# Minibinder substitutions against a RelE/ParE family toxin

The target was a bacterial toxin of the RelE/ParE family, from a type II toxin-antitoxin system. The site included a strand near its N-terminus, the helices following that strand, and its C-terminal helix.

Target sequence: MNGKRITIVETSVFTRRVEKLLNAEEREALVDYLAANPEAGDVMEDLGGIRKVRFAAKGKGKSGGARVIYFYHSDATPLYALTIYAKNEKADLSGDDRKAMRAVVEAIKASWKSRR

Starting minibinder (85 residues): MKLLKDFYEIESIEIEKYSSGDVSLTLTAKLKDSKEDESDHLFPEIRIKIKIKDNPEEIKKAIEELKKILEELNDILRIILEILR

The binder's third strand paired with the target's backbone at I8, E10 and S12, while the binder's helix lay against target V104, A107 and their neighbours. All structures and outcomes here came from computation, not experiment. Each trial altered the working design, the best binder up to that point, and was compared with it.

## Trial 1: D22→E + S24→R + I79→A + I80→L

The D22→E + S24→R + I79→A + I80→L variant was predicted to grip the target more tightly, and became the working design. On the binder's second strand, R24 formed salt bridges to target E28 and D32 and lay against V31, where serine had made no lasting contact. In the helix, L80 added target A103 to its contacts, while A79 kept A107 but lost A110. Matching the acidic patch plausibly helped, though no substitution was isolated.

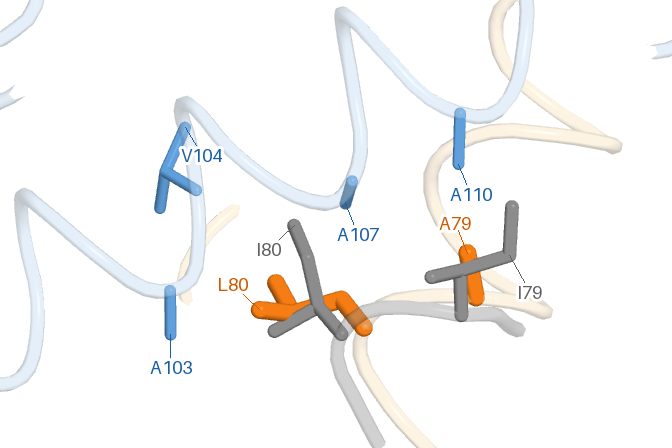
I80→L and I79→A near target A103, V104, A107 and A110, with old side chains gray, new ones orange and target residues blue. In every panel, a dashed line is a polar contact in that particular model; the description keeps to bonds found in a majority of the models.

## Trial 2: E38→W + I52→W + A79→G

Given E38→W + I52→W + A79→G, the model expected greatly diminished binding and could not place the binder reliably. Previously I52 had rested against target R5 and A79 against A107. Tryptophan may have crowded the strand's end, or glycine may have destabilized the helix.

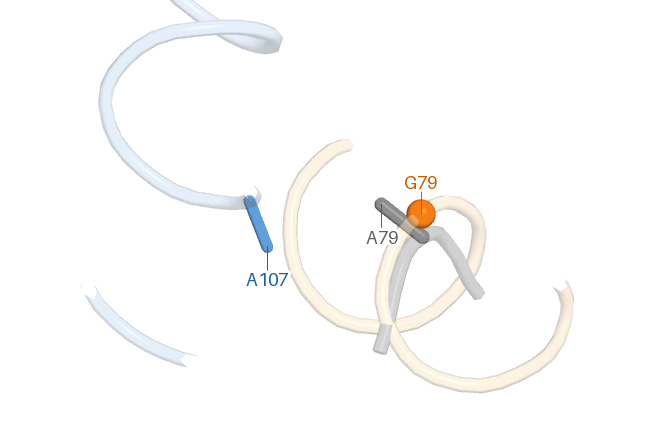
A79→G beside target A107.

## Trial 3: R24→S + L42→Y + L66→Q + I69→T

R24→S + L42→Y + L66→Q + I69→T appeared to have little effect on predicted binding and was not kept. In the binder's loop, Y42 spread across target T11, V13, L82, M101 and V104, where leucine had made only glancing contact. However, S24 gave up the salt bridges, and T69 held target T7 and P78 more loosely. Gains and losses may have cancelled.

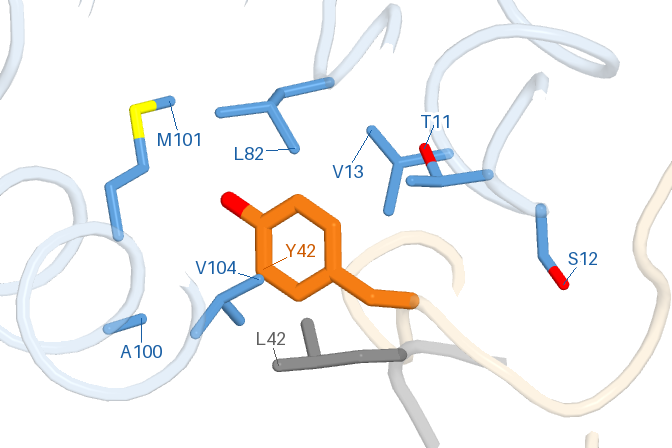
L42→Y among target T11, S12, V13, L82, M101 and V104.

## Trial 4: S39→A + E45→Q + I46→L + L80→M

The S39→A + E45→Q + I46→L + L80→M variant showed essentially unchanged computed binding and was set aside. Q45 preserved the backbone pairing with target S12, and L46 skimmed the target strand as isoleucine had. M80 lost target A103 but kept V104 and A107, while A39 lost only a faint contact with target R16.

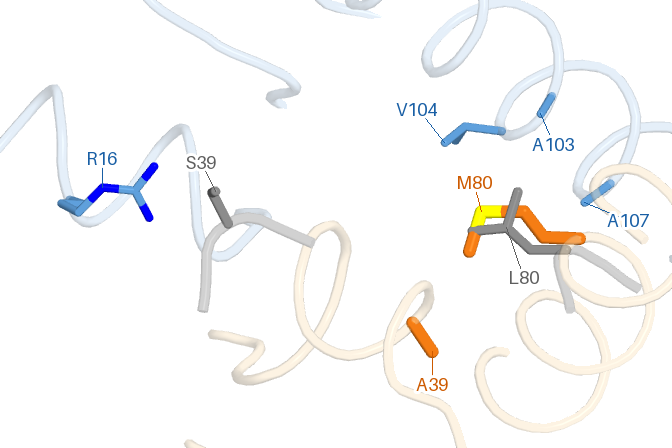
L80→M and S39→A with target R16, A103, V104 and A107.

## Trial 5: Y18→R + I46→T + I52→Q + I83→Y

Here Y18→R + I46→T + I52→Q + I83→Y sharply lowered predicted binding, leaving no trustworthy pose. Y18 had hydrogen-bonded to target E28, and I83 had sat against target A103, E106 and A107. Replacing two strand isoleucines with polar residues may also have weakened the binder's fold.

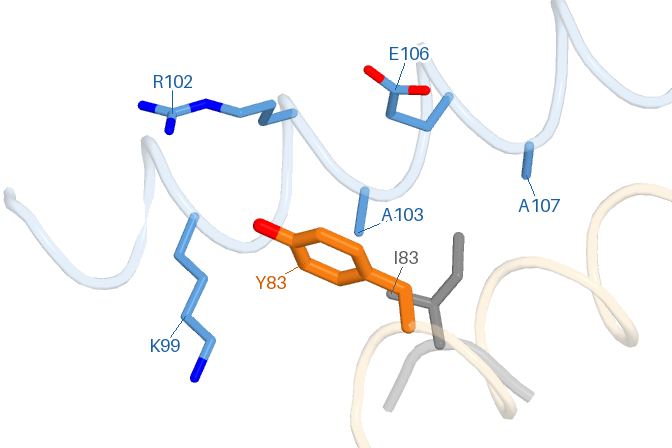
I83→Y near target A103, E106 and A107.

## Trial 6: L66→W

With L66→W, modelled binding was poorer. Both side chains only brushed target T7 from the binder's helix. Elsewhere, binder L73 lost target V9 and F43 gained target V104. The bulky ring may have disturbed nearby packing while adding no useful contact of its own.

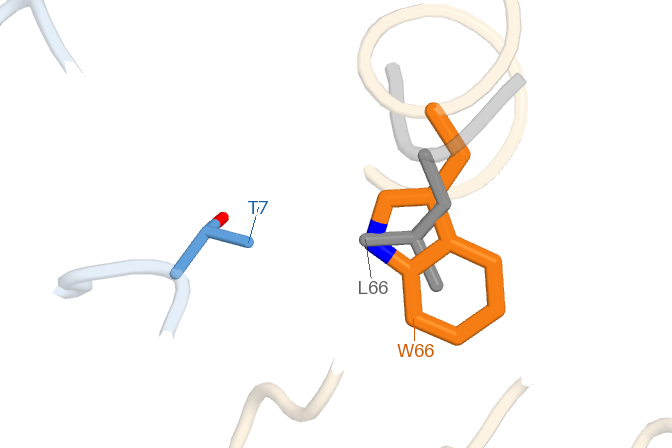
L66→W beside target T7.

## Trial 7: D75→E

D75→E left the predicted grip about as it was, and was not adopted. Aspartate on the binder's helix had formed a salt bridge with target R115, whereas the longer glutamate merely grazed target S111 and S114. That peripheral bridge seemed dispensable.

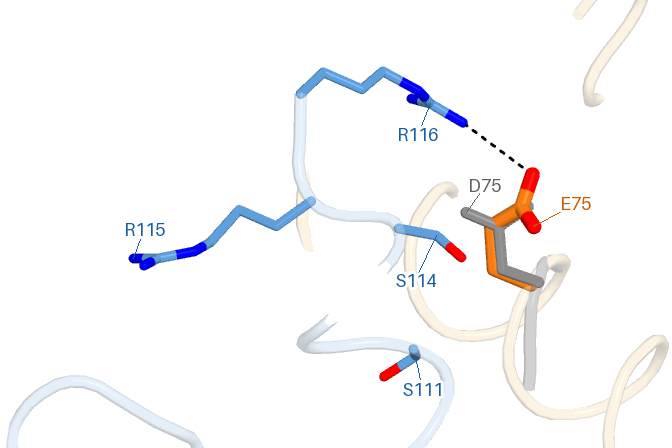
D75→E near target S111, S114 and R115.

## Trial 8: F43→L

Given F43→L, the model expected roughly unaltered binding, so F43 stayed. This loop residue exchanged packing against target T11 for a light touch on S12, suggesting that the aromatic ring was not essential.

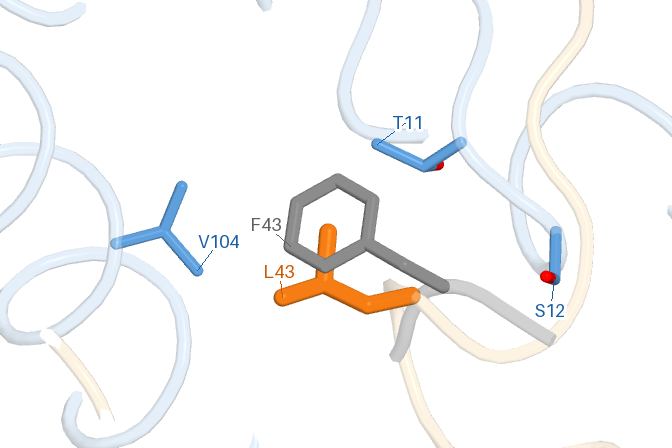
F43→L with target T11, S12 and V104.

## Trial 9: K49→H + K53→L + I69→K

K49→H + K53→L + I69→K appeared to impair predicted binding severely, and the binder's placement became uncertain. K49 had paired with the backbone of target I8 and formed a salt bridge to E10, which the shorter, mostly neutral histidine would struggle to replace. K69 also put a charge where isoleucine had met target T7 and P78. Either could have contributed.

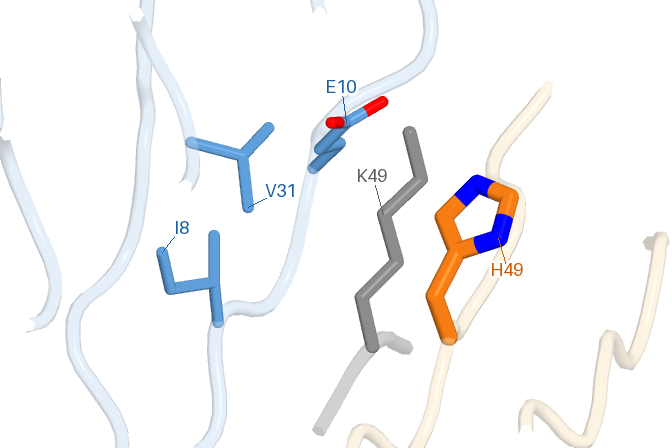
K49→H near target I8, E10 and V31, with the variant laid onto the earlier design's pose.

## Trial 10: P44→E

The P44→E variant showed better predicted binding and became the working design. Proline had simply rested against target S12, whereas E44 made a hydrogen bond to it involving the backbone. Neighbouring F43 also settled onto target V104. Proline lacks a backbone NH and restricts loop shape, so removing it probably allowed a better fit.

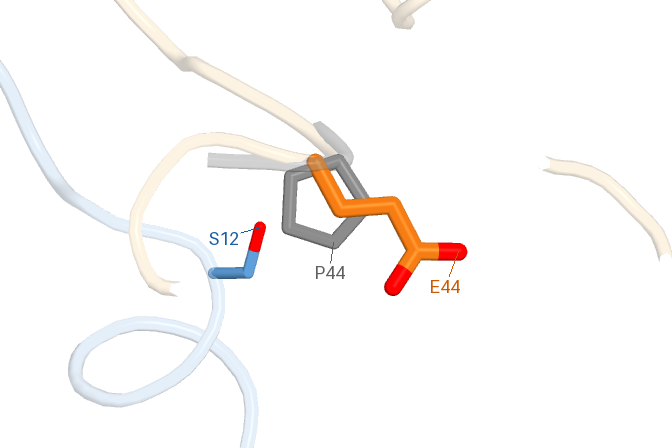
P44→E beside target S12.

## Trial 11: E44→K + E65→I + A79→Q

Here E44→K + E65→I + A79→Q kept computed binding steady and was not carried forward. K44 retained the hydrogen bond to target S12 despite its reversed charge, supporting a backbone explanation for the P44→E result. Q79 reached target A110 and S111 as well as A107, without net benefit, and position 65 stayed only marginally in touch with target T7.

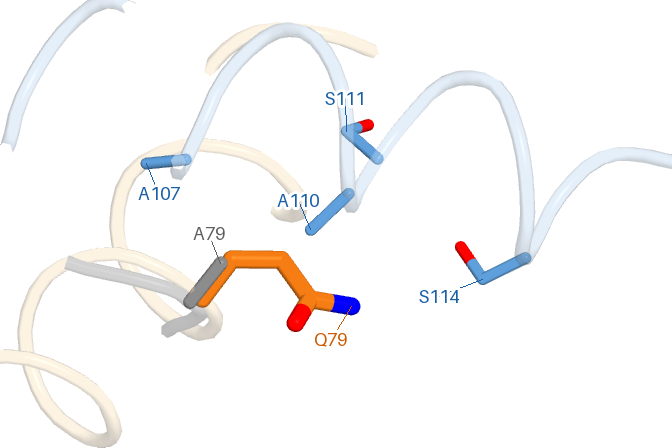
A79→Q near target A107, A110, S111 and S114.

## Trial 12: Y18→E + I46→K + R47→S + E72→D

With Y18→E + I46→K + R47→S + E72→D, binding was predicted to be far poorer, and no dependable pose emerged. R47 had lain across target T15 to form a salt bridge with E19, beyond serine's reach. E18 risked repulsion from target E28, and K46 introduced a charge beside target V9. Their separate effects were unresolved.

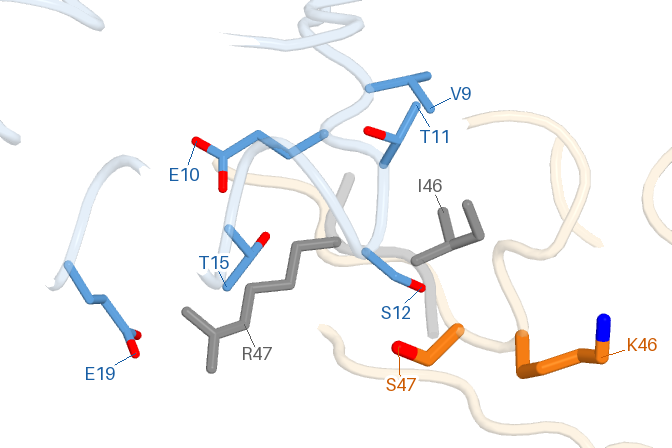
R47→S and I46→K near target V9, T15 and E19, with the variant laid onto the earlier design's pose.

## Trial 13: F43→D + L66→K + L80→I

F43→D + L66→K + L80→I loosened the modelled grip. D43 left target V104, and neighbouring L42 lost its packing on target T11 and V13 and its backbone pairing with S12. The β-branched I80 kept target V104 but lost A103 and A107. These losses apparently outweighed the gains, including a hydrogen bond from K66 to target T7.

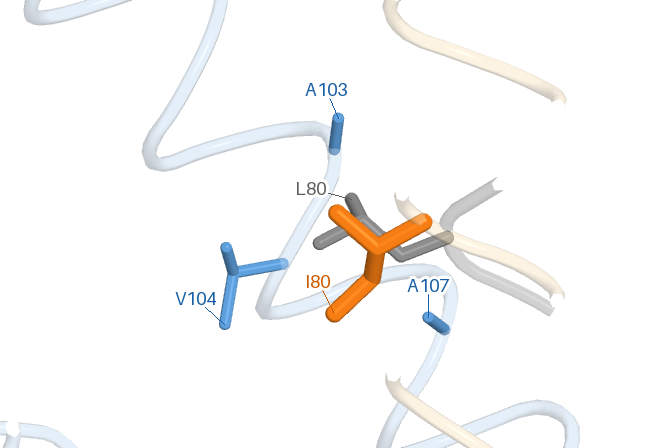
L80→I with target A103, V104 and A107.

## Trial 14: E16→K + L42→Y + K53→P + I76→V

Given E16→K + L42→Y + K53→P + I76→V, the model expected improved binding, and this became the working design. On the binder's first strand, K16 turned a like-charge encounter with target E28 into a salt bridge. Y42 again extended to target L82, M101 and V104, this time with binder R24 and I69 intact. P53 gained target R5, while V76 lost target Y80 but kept A107 and I108. Charge matching and fuller loop packing may both have helped.

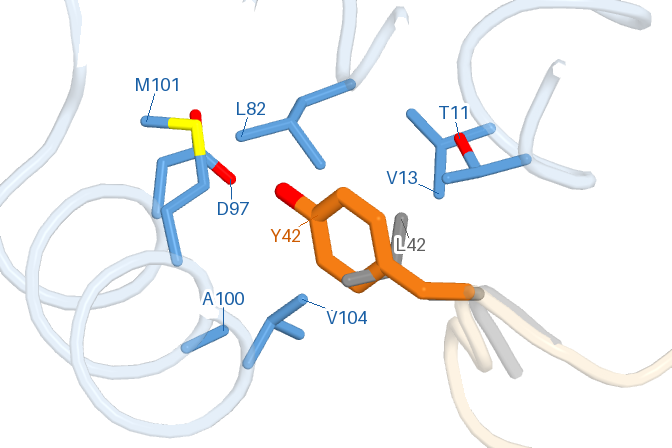
L42→Y among target T11, V13, L82, M101 and V104.

## Trial 15: E38→P + I52→V + L73→V

E38→P + I52→V + L73→V appeared to improve predicted binding and was carried into the working design. In the helix, V73 met target V9, where leucine had met Y80. P38 made no lasting target contact, and V52 remained at the fringe of target R5. These modest changes did not clearly explain the gain.

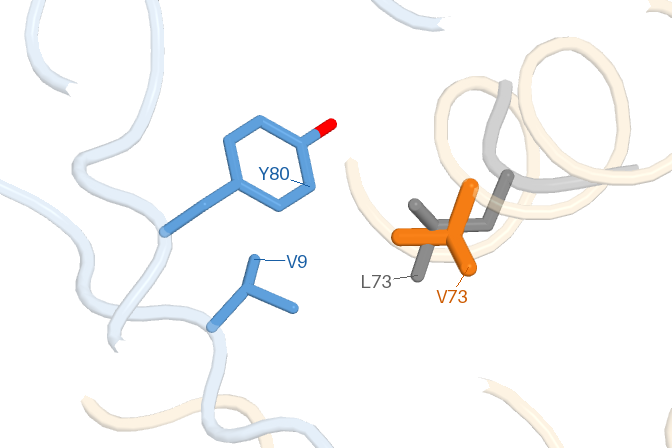
L73→V with target V9 and Y80.

## Trial 16: F43→W + E45→G + E65→F + L80→M

The F43→W + E45→G + E65→F + L80→M variant showed poorer computed binding. G45 lost the backbone-to-backbone bond with target S12, and both W43 and Y42 left target V104. M80 shifted from target A103 and A107 toward T11 and Y80, while F65 gained packing on target T7. Methionine had been tolerated earlier, so the bulkier loop residue or flexible glycine seemed likelier causes.

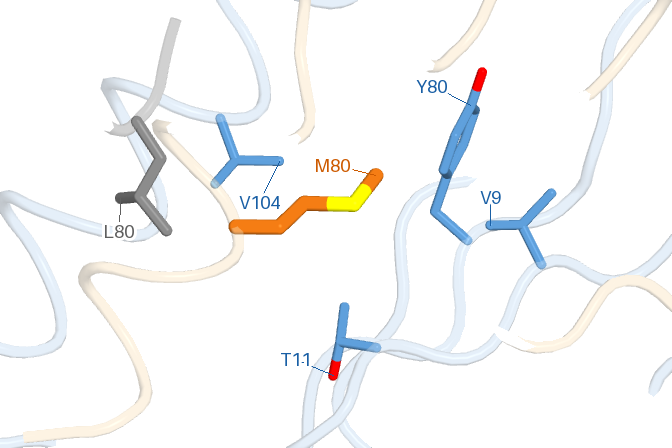
L80→M near target V9, T11, Y80 and V104, with the old binder laid onto the new pose.

## Trial 17: I48→D + K49→R + K51→L + I69→M

Here I48→D + K49→R + K51→L + I69→M greatly lowered predicted binding. D48 abandoned hydrophobic target V9 for polar contacts with R5 and T7. R49 bridged to target E28 instead of E10 and lost the backbone pairing with I8. L51 lost both the hydrogen bond to target R5 and the salt bridge to D32, while M69 kept its predecessor's contacts. The new polar contacts apparently could not make up for the disrupted strand pairing.

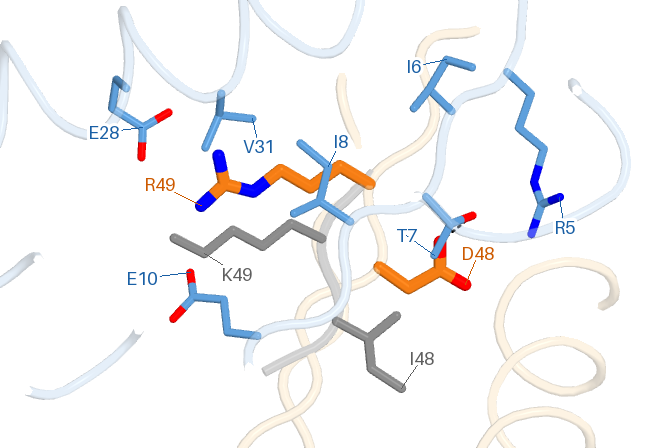
K49→R and I48→D near target R5, T7, I8, E10, E28 and V31.

## Trial 18: S34→P

With S34→P, binding was predicted to be comparable, and the substitution was not kept. Neither residue at this loop position made lasting contact with the target. Elsewhere, binder L84 gained target A103 while Y42 lost target V104.

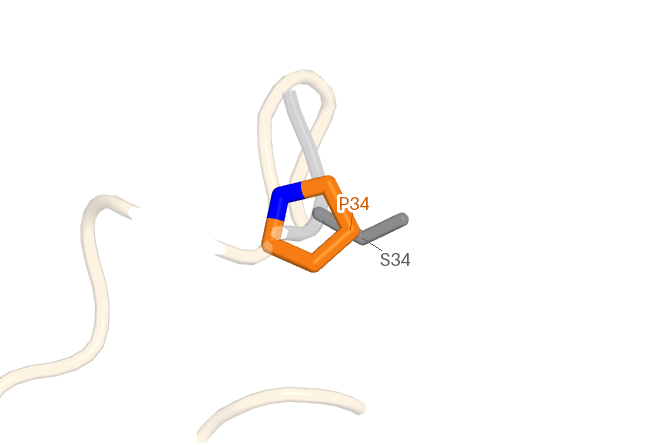
S34→P, with no target residue close enough to be drawn.

## The final design

The best design overall came from trial 15 and also carried the substitutions of trials 1, 10 and 14. Its predicted binding was far better than that of the starting design, and its interface was modelled with confidence.

Final sequence: MKLLKDFYEIESIEIKKYSSGEVRLTLTAKLKDSKEDPSDHYFEEIRIKIKVPDNPEEIKKAIEELKKILEEVNDVLRALLEILR

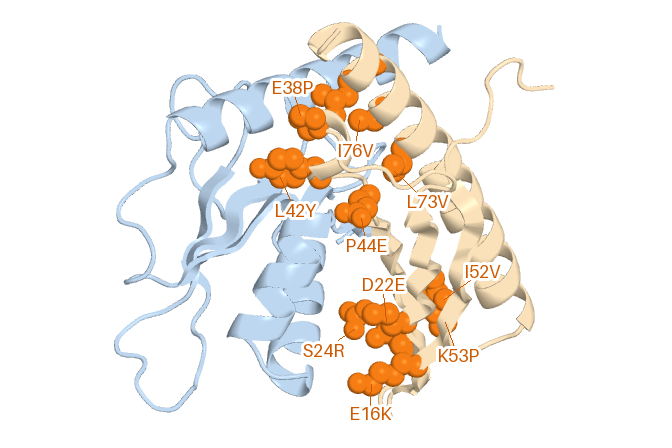
The final complex, with the target pale blue, the binder pale orange and side chains that differ from the start as orange spheres.

## What this target wants from a binder

The predictions favored an intact strand pairing, with binder positions 45, 47 and 49 bonded to the backbone of target S12, E10 and I8. Hydrophobic residues at binder 46 and 48 covered target V9. Long, positive side chains suited the target's acidic residues: binder R47 met E19, K49 met E10, and K16, R24 and K51 served E28 and D32.

In the binder's loop, the predictions favored tyrosine at 42 against target V13, L82 and V104, a moderately sized hydrophobic residue at 43, and release from proline at 44, where either charge was tolerated. Along the helix, they favored aliphatic residues: I69 on target T7 and P78, V73 on V9, and V76, A79, L80 and I83 against the target's C-terminal helix around A107.

The predictions disfavored tryptophan at binder 66 and, less certainly because these came in combinations, polar residues at 46 and 48, loss of the basic residues on the paired strand, replacement of Y18, tryptophan or glutamine at 52, aspartate or tryptophan at 43, and glycine at 45 or 79.